Student: How can a nanobody grip a site where greasy strands and a helix lie beside loops bearing charges and exposed backbone? The target is inositol monophosphatase from Alphaproteobacteria, possibly just one domain.

Target: MSKLHLVFGGRVSDPQALDFLEPDKLDVVGIFPDYASAEKAWRAKAQATVDDAQMKYVVVHLHRLLEPALD

Starting nanobody: ELQLVESGGGLVQAGGSLTVSCAASGRSGSILVIGWSRQAPGKERELVAGILKGGGTNYADSVKGRFTISRDNAKNTLYLQMNSLKPEDTAMYYCAALSLVKDSRGRSPLAYYWGQGTQVTVSG

In silico complex, binder last:
Amino acid sequence: MSKLHLVFGGRVSDPQALDFLEPDKLDVVGIFPDYASAEKAWRAKAQATVDDAQMKYVVVHLHRLLEPALD
Amino acid sequence: ELQLVESGGGLVQAGGSLTVSCAASGRSGSILVIGWSRQAPGKERELVAGILKGGGTNYADSVKGRFTISRDNAKNTLYLQMNSLKPEDTAMYYCAALSLVKDSRGRSPLAYYWGQGTQVTVSG
Repeated sequence: MSKLHLVFGGRVSDPQALDFLEPDKLDVVGIFPDYASAEKAWRAKAQATVDDAQMKYVVVHLHRLLEPALD
Repeated sequence: ELQLVESGGGLVQAGGSLTVSCAASGRSGSILVIGWSRQAPGKERELVAGILKGGGTNYADSVKGRFTISRDNAKNTLYLQMNSLKPEDTAMYYCAALSLVKDSRGRSPLAYYWGQGTQVTVSG
């Protein structure tokens, strides 16, 4: 199975809770074919925004989009 | 909650074309990815095509050049135009979305949405 990863980021109030303050202004970086390429893109964005403590970038596994509706 | 309803599936001969649609209704939040996946009998489900927030598209190698994903934001409808269909494209086609949806505490957790699927059968 392909392990596609999404990288996106935005401003958060609590980085532990993915509490995005401006969901309409998210930076959607892209979909990547493996974790290594997603991590590279994530690291580049995190480093470019290091001076903004409220900017958070995340890697999300897209495999859950491959599951049909449950229950 | 966001609801996704697929339509347009059916039986088509090899080499033919078909468009499937996904109507979105309800509260969508901020959609990060919306797209199509499919599952053929005896096979693992695979992502076929997706549209990122901001408009970028992504396709599985098996459908590049034959399938086109598009979105009509005014109609809240996602389309998959399938051309040059092959028996191997026979599958249940599912619309799916990943979004950020504000909860009652003001947080925006990730939410996943799926439709019921529409069957595409390619005879040849």

Tutor: It must cover the hydrophobic surface without stranding polar groups. All structures and effects here are computed predictions, plausible but unconfirmed by measurement. Numbering runs sequentially along each chain, and changes are always in the binder.

Student: What do p.Leu110Asp and p.Tyr112Phe do in CDR3?

Tutor: Leu110 touches target Phe8 and Val60, and Tyr112 meets target Arg64 and Leu65. Computed binding goes down from the start. No reliable pose emerges, but burying a charge against hydrophobic residues is the likelier fault.

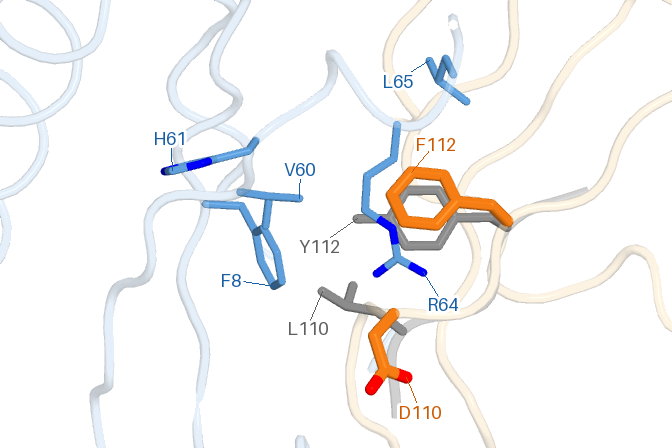
Changes p.Leu110Asp and p.Tyr112Phe near target Phe8, Val60 and Leu65, with old side chains gray, new ones orange and target residues blue. Each close-up shows one of several predicted models, with close polar atoms joined by dashes; a bond that most other predictions lack is treated as absent in the text.

Student: And p.Ser30Ala with p.Lys102Tyr?

Tutor: In CDR1, Ser30 hydrogen-bonds to target Pro23's backbone, while CDR3's Lys102 has no steady partner. This variant is predicted to bind more tightly and becomes the running best. Ala30 still touches Pro23, without the bond. Tyr102 bonds to target Phe20's backbone and lies against Phe20 and Pro23, which may outweigh that loss.

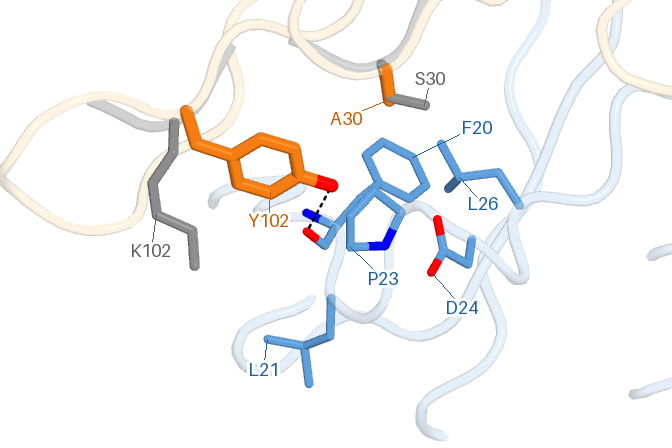
Changes p.Ser30Ala and p.Lys102Tyr near target Phe20 and Pro23.

Student: What about p.Leu32Tyr and p.Leu100Met?

Tutor: CDR1's Leu32 covers target Leu6, Phe8 and Val28, and CDR3's Leu100 covers target Phe8, Phe20 and Leu26. The pair is predicted to destabilize the complex greatly. The pose becomes uncertain, perhaps because tyrosine crowds this patch.

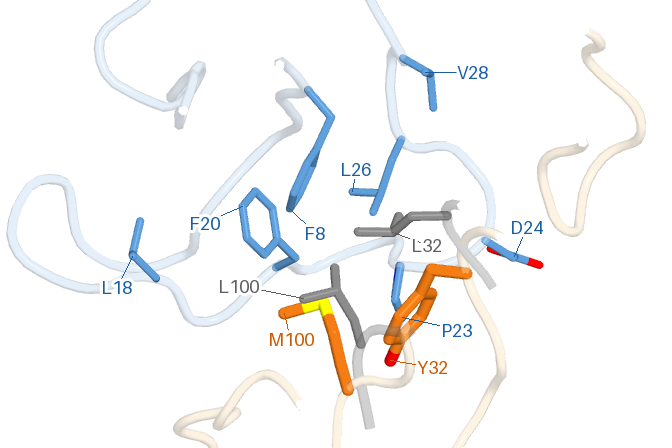
Changes p.Leu32Tyr and p.Leu100Met around target Phe8, Phe20 and Val28.

Student: How do p.Tyr102Arg and p.Tyr112Leu fare?

Tutor: Tyr102 holds target Phe20 and Pro23, and Tyr112 touches target Leu65. They are predicted to diminish binding. Arg102 keeps only the backbone bond, and Leu112 still reaches Leu65. Losing aromatic surface may matter, though neither change is isolated.

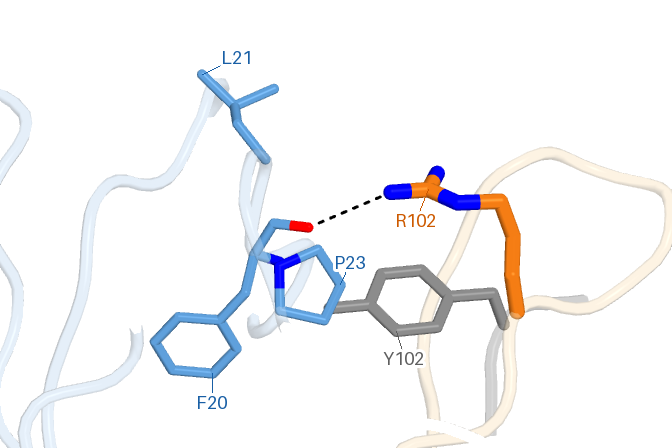
Change p.Tyr102Arg beside target Phe20 and Pro23.

Student: And p.Asn58His with p.Pro109Arg?

Tutor: CDR2's Asn58 touches target Ile31, and CDR3's Pro109 makes no lasting contact. Computed binding goes up, so both carry forward. His58 stays on Ile31 and Arg109 finds no steady partner, but binder Ser108's backbone now bonds to target Asp19. Removing proline may let the loop settle differently.

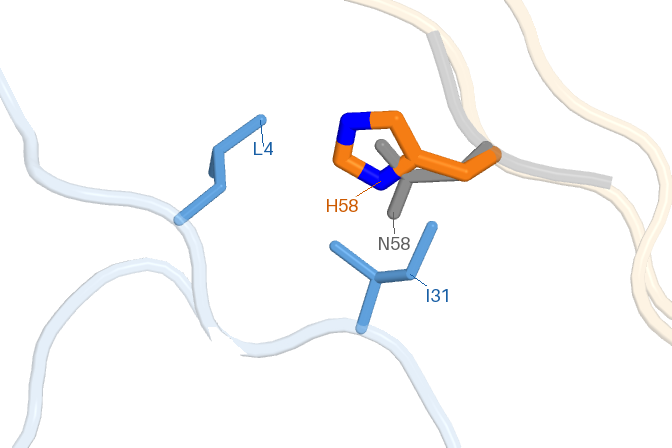
Change p.Asn58His near target Leu4 and Ile31.

Student: What of p.Ala96Leu and p.Tyr102Asn?

Tutor: Ala96, at CDR3's base, grazes target Leu65, while Tyr102 lies on target Phe20 and Pro23. The pair is predicted to stabilize the complex and joins the running best. Leu96 and framework Leu47 gain contact with target Leu66, and Asn102 keeps the Phe20 backbone bond. Better helix coverage plausibly offsets the lost ring, and the binder's lost contacts with target Arg64.

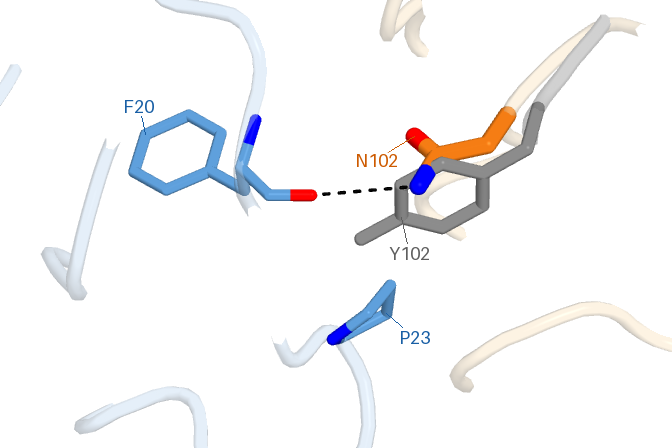
Change p.Tyr102Asn beside target Phe20 and Pro23.

Student: Then p.Arg107His with p.Leu110Met?

Tutor: CDR3's Arg107 skims target Asp19, and Leu110 spans target Phe8 and Val60. Computed binding is about level, so neither is kept. His107 hydrogen-bonds to Asp19 while Met110 loses Val60, effects that may cancel.

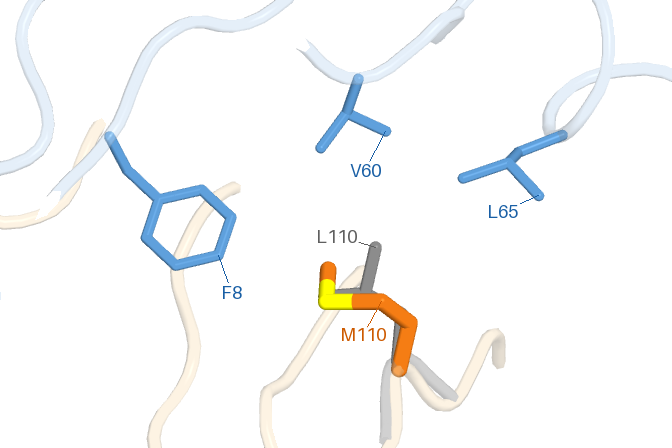
Change p.Leu110Met near target Phe8 and Val60.

Student: And p.Arg107Tyr with p.Ser108Phe?

Tutor: Arg107 hardly reaches target Asp19, whereas Ser108 bonds to it and to target Phe20's backbone. The variant is inferior by the score. Tyr107 has no steady partner, and Phe108 rests on Phe20 without either bond, probably a poor trade.

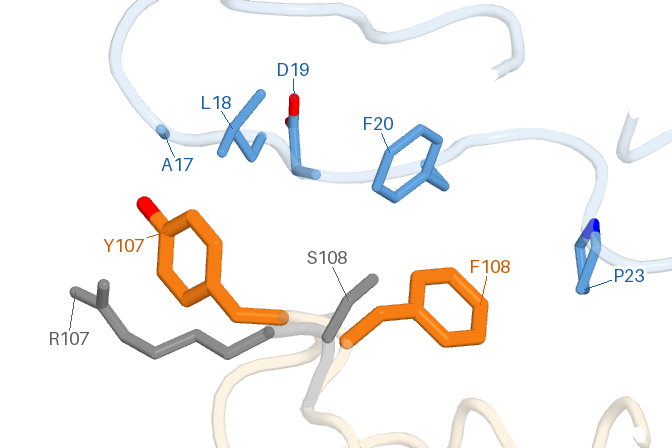
Changes p.Arg107Tyr and p.Ser108Phe beside target Asp19 and Phe20.

Student: What if p.Lys53Leu accompanies p.Arg107His?

Tutor: CDR2's Lys53 lies along target Asp24, Lys25, Leu26 and Val28, bonding to Asp24's backbone. Arg107 grazes target Asp19. Predicted binding hardly moves, and the running best stands. Leu53 retains only Leu26 and Val28, but His107's bond to Asp19 may compensate.

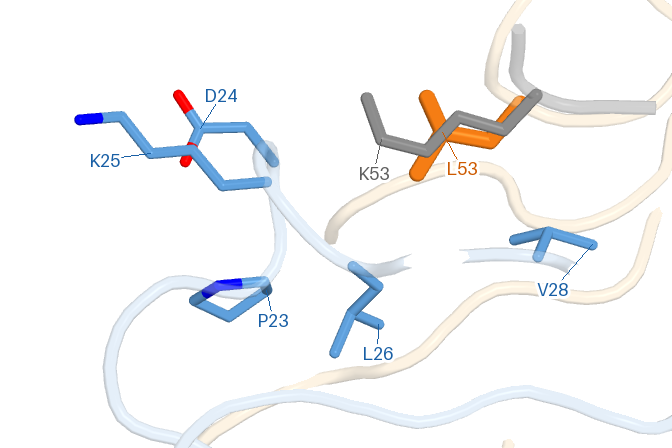
Change p.Lys53Leu near target Asp24, Leu26 and Val28.

Student: How about p.Gly106Ala and p.Arg107Tyr?

Tutor: Both old CDR3 residues merely brush target Asp19. This variant is predicted to bind more weakly. The replacements also make only glancing contact, which explains little. Shifted contacts elsewhere suggest an altered fit.

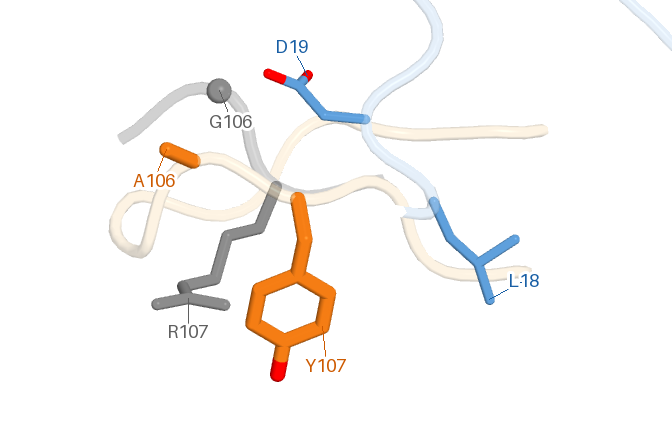
Changes p.Gly106Ala and p.Arg107Tyr near target Leu18 and Asp19.

Student: And p.Ser108Tyr with p.Leu110Val?

Tutor: Ser108 bonds to target Asp19 and Phe20, and Leu110 bridges target Phe8 and Val60. Computed binding goes down. Tyr108 meets target Phe8, Leu18 and Phe20 and bonds backbone to backbone with Leu18. That apparently cannot repay serine's lost bonds and the shorter Val110's retreat from Phe8.

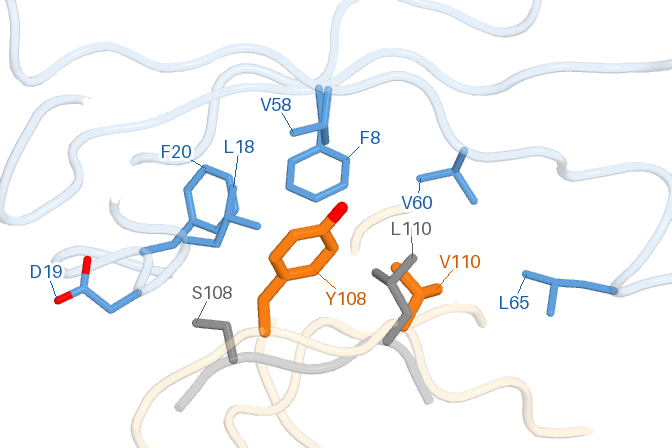
Changes p.Ser108Tyr and p.Leu110Val near target Phe8, Phe20 and Val60.

Student: What do p.Leu32Ile and p.Lys53Leu give?

Tutor: Leu32 sits on target Leu6, Phe8 and Val28, and Lys53 follows the target's Asp24 loop. The pair is predicted to diminish binding. Ile32 trades target Leu6 for Leu26, and Leu53 loses the backbone bond. Since Leu53 is tolerated alongside His107, suspicion falls on isoleucine's different branching.

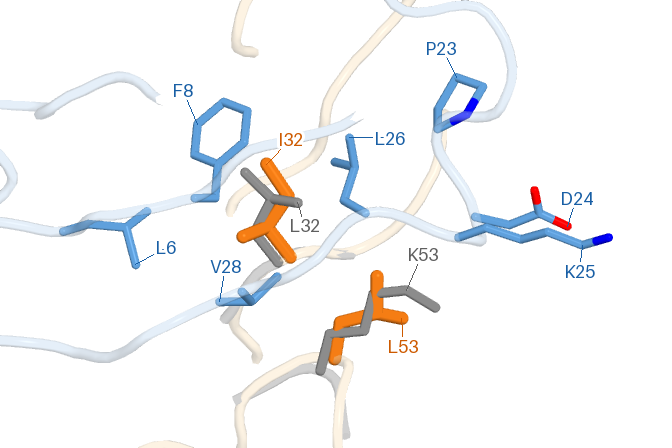
Changes p.Leu32Ile and p.Lys53Leu near target Leu6, Phe8 and Leu26.

Student: And p.Leu32Tyr with p.Ser108Asn?

Tutor: Leu32 occupies that same hydrophobic patch, and Ser108 holds target Asp19 and Phe20. The variant is far inferior by the score. It has no dependable pose, but both Tyr32 variants fare badly, suggesting the ring is too bulky.

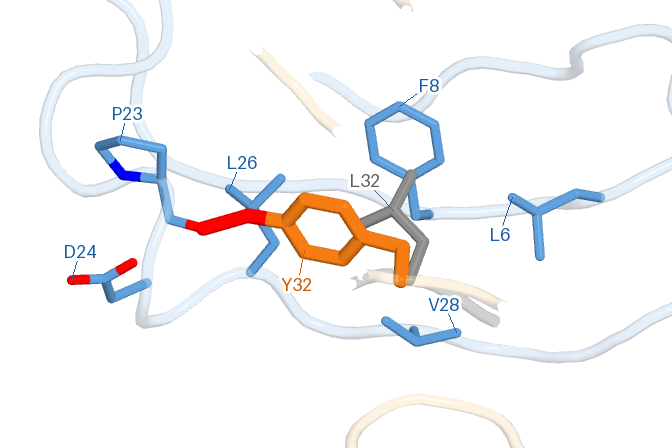
Change p.Leu32Tyr near target Leu6, Phe8 and Val28.

Student: What about p.Leu32Gly and p.Ser108Arg?

Tutor: They replace the same strand packing and loop bonds. Computed binding goes down sharply. No trustworthy pose remains, though glycine would presumably leave the patch uncovered and arginine could crowd the loop.

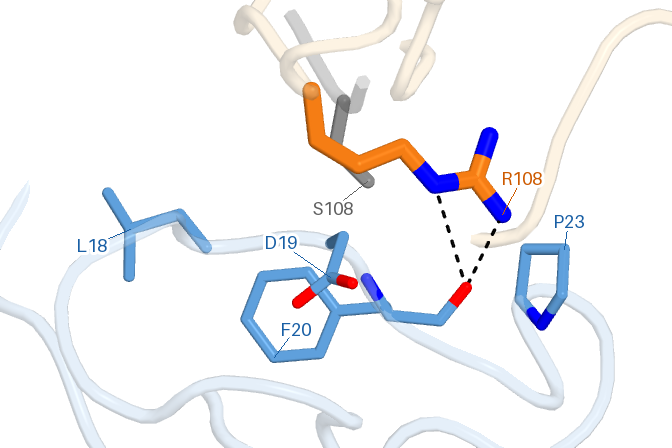
Change p.Ser108Arg beside target Asp19 and Phe20.

Student: Then p.His58Arg with p.Ser108Asn?

Tutor: His58 touches target Ile31, and Ser108 bonds to target Asp19 and Phe20. These changes are predicted to destabilize the complex. Arg58 keeps Ile31 and Asn108 keeps the Phe20 bond, so the missing Asp19 bond may contribute.

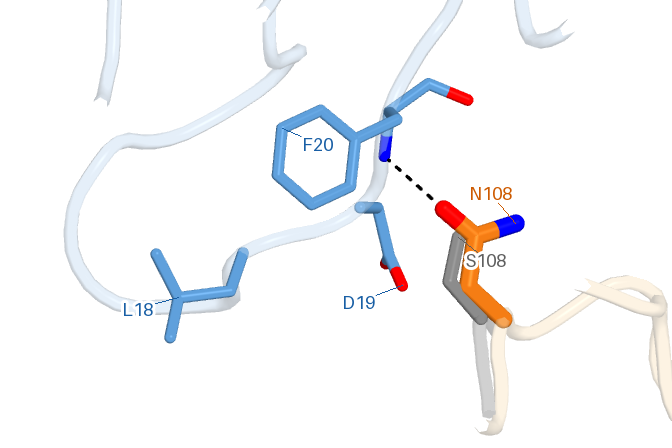
Change p.Ser108Asn near target Leu18, Asp19 and Phe20.

Student: And p.Ala96Leu's position again, as p.Leu96Phe with p.Ser108Thr?

Tutor: Leu96 rests on target Leu66, while Ser108 holds the target's Asp19 loop. The variant is predicted to bind much more weakly. Phe96 shifts to target Leu65, and Thr108 bonds to the backbone of target Leu18 and Asp19. Both binder positions 102 and 108 lose their bonds to target Phe20, so added bulk may disturb helix and loop contacts together.

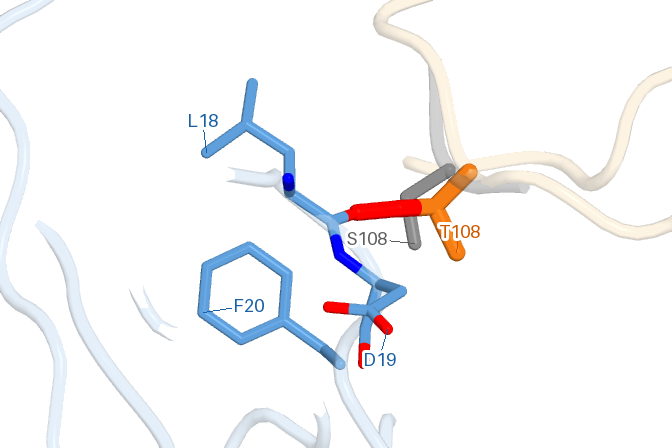
Change p.Ser108Thr near target Leu18, Asp19 and Phe20.

Student: How do p.Asn102Gly and p.Ser108Met compare?

Tutor: Both old side chains bond to target Phe20's backbone. The pair is inferior by the score. Gly102 loses contact, and Met108 only leans on target Asp19 and Pro23, probably leaving that backbone short of partners.

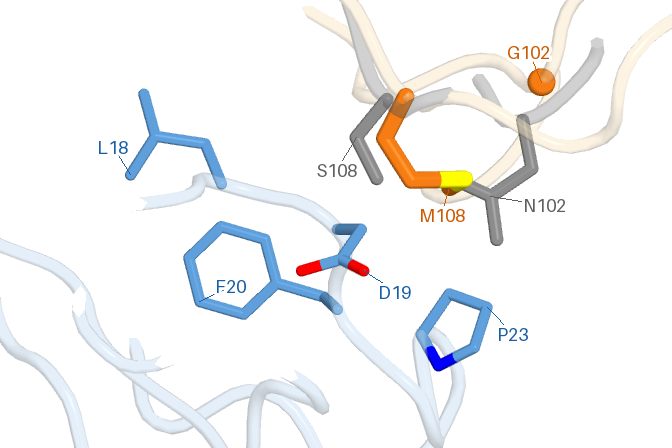
Changes p.Asn102Gly and p.Ser108Met near target Asp19, Phe20 and Pro23.

Student: And p.Ala30Tyr with p.His58Phe?

Tutor: Ala30 touches target Pro23, and His58 touches target Ile31. Computed binding goes down. Tyr30 adds target Asp24 and Phe58 adds target Leu4, but binder Leu96 leaves target Leu66 and binder Leu100 leaves Pro23. The larger rings may displace the nanobody.

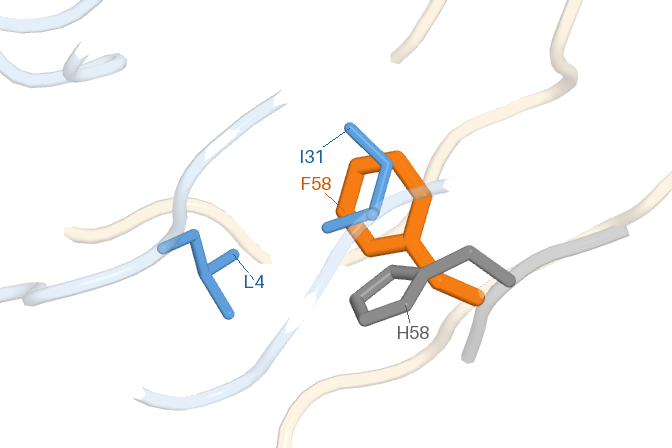
Change p.His58Phe near target Leu4 and Ile31.

Student: Which design is best overall?

Tutor: The one carrying p.Ser30Ala, p.Asn58His, p.Ala96Leu, p.Lys102Asn and p.Pro109Arg. It is far superior to the start by the score, and its interface is modelled with moderate confidence.

Its sequence: ELQLVESGGGLVQAGGSLTVSCAASGRSGAILVIGWSRQAPGKERELVAGILKGGGTHYADSVKGRFTISRDNAKNTLYLQMNSLKPEDTAMYYCLALSLVNDSRGRSRLAYYWGQGTQVTVSG

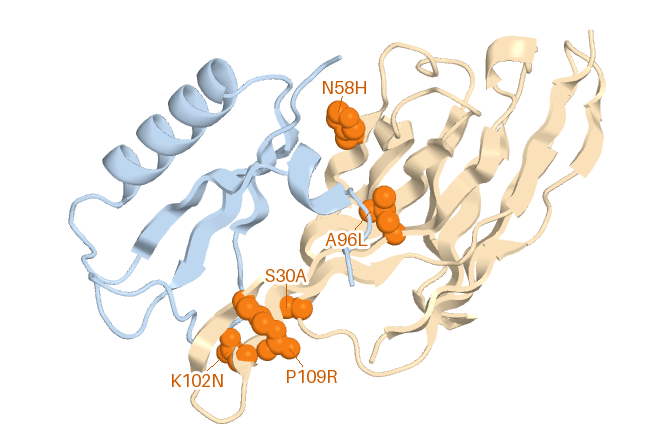
The whole complex, target pale blue and binder pale orange, with side chains that differ from the start as orange spheres.

Student: So what does this target want?

Tutor: Changes come in pairs, so individual preferences are inferred. The predictions favor binder leucines at 32, 100 and 110 around target Phe8, with binder Leu52 on the strand bearing target Val28 and Ile31. Binder Leu47, Leu96, Leu98 and Tyr112 cover the helix at target Leu65 and Leu66. At the target's Asp19 and Phe20, they favor compact hydrogen-bonding partners, namely binder Asn102 and especially Ser108. They disfavor reshaping binder Leu32, enlarging Ser108, tyrosine at 107, and a charged or shorter side chain at 110.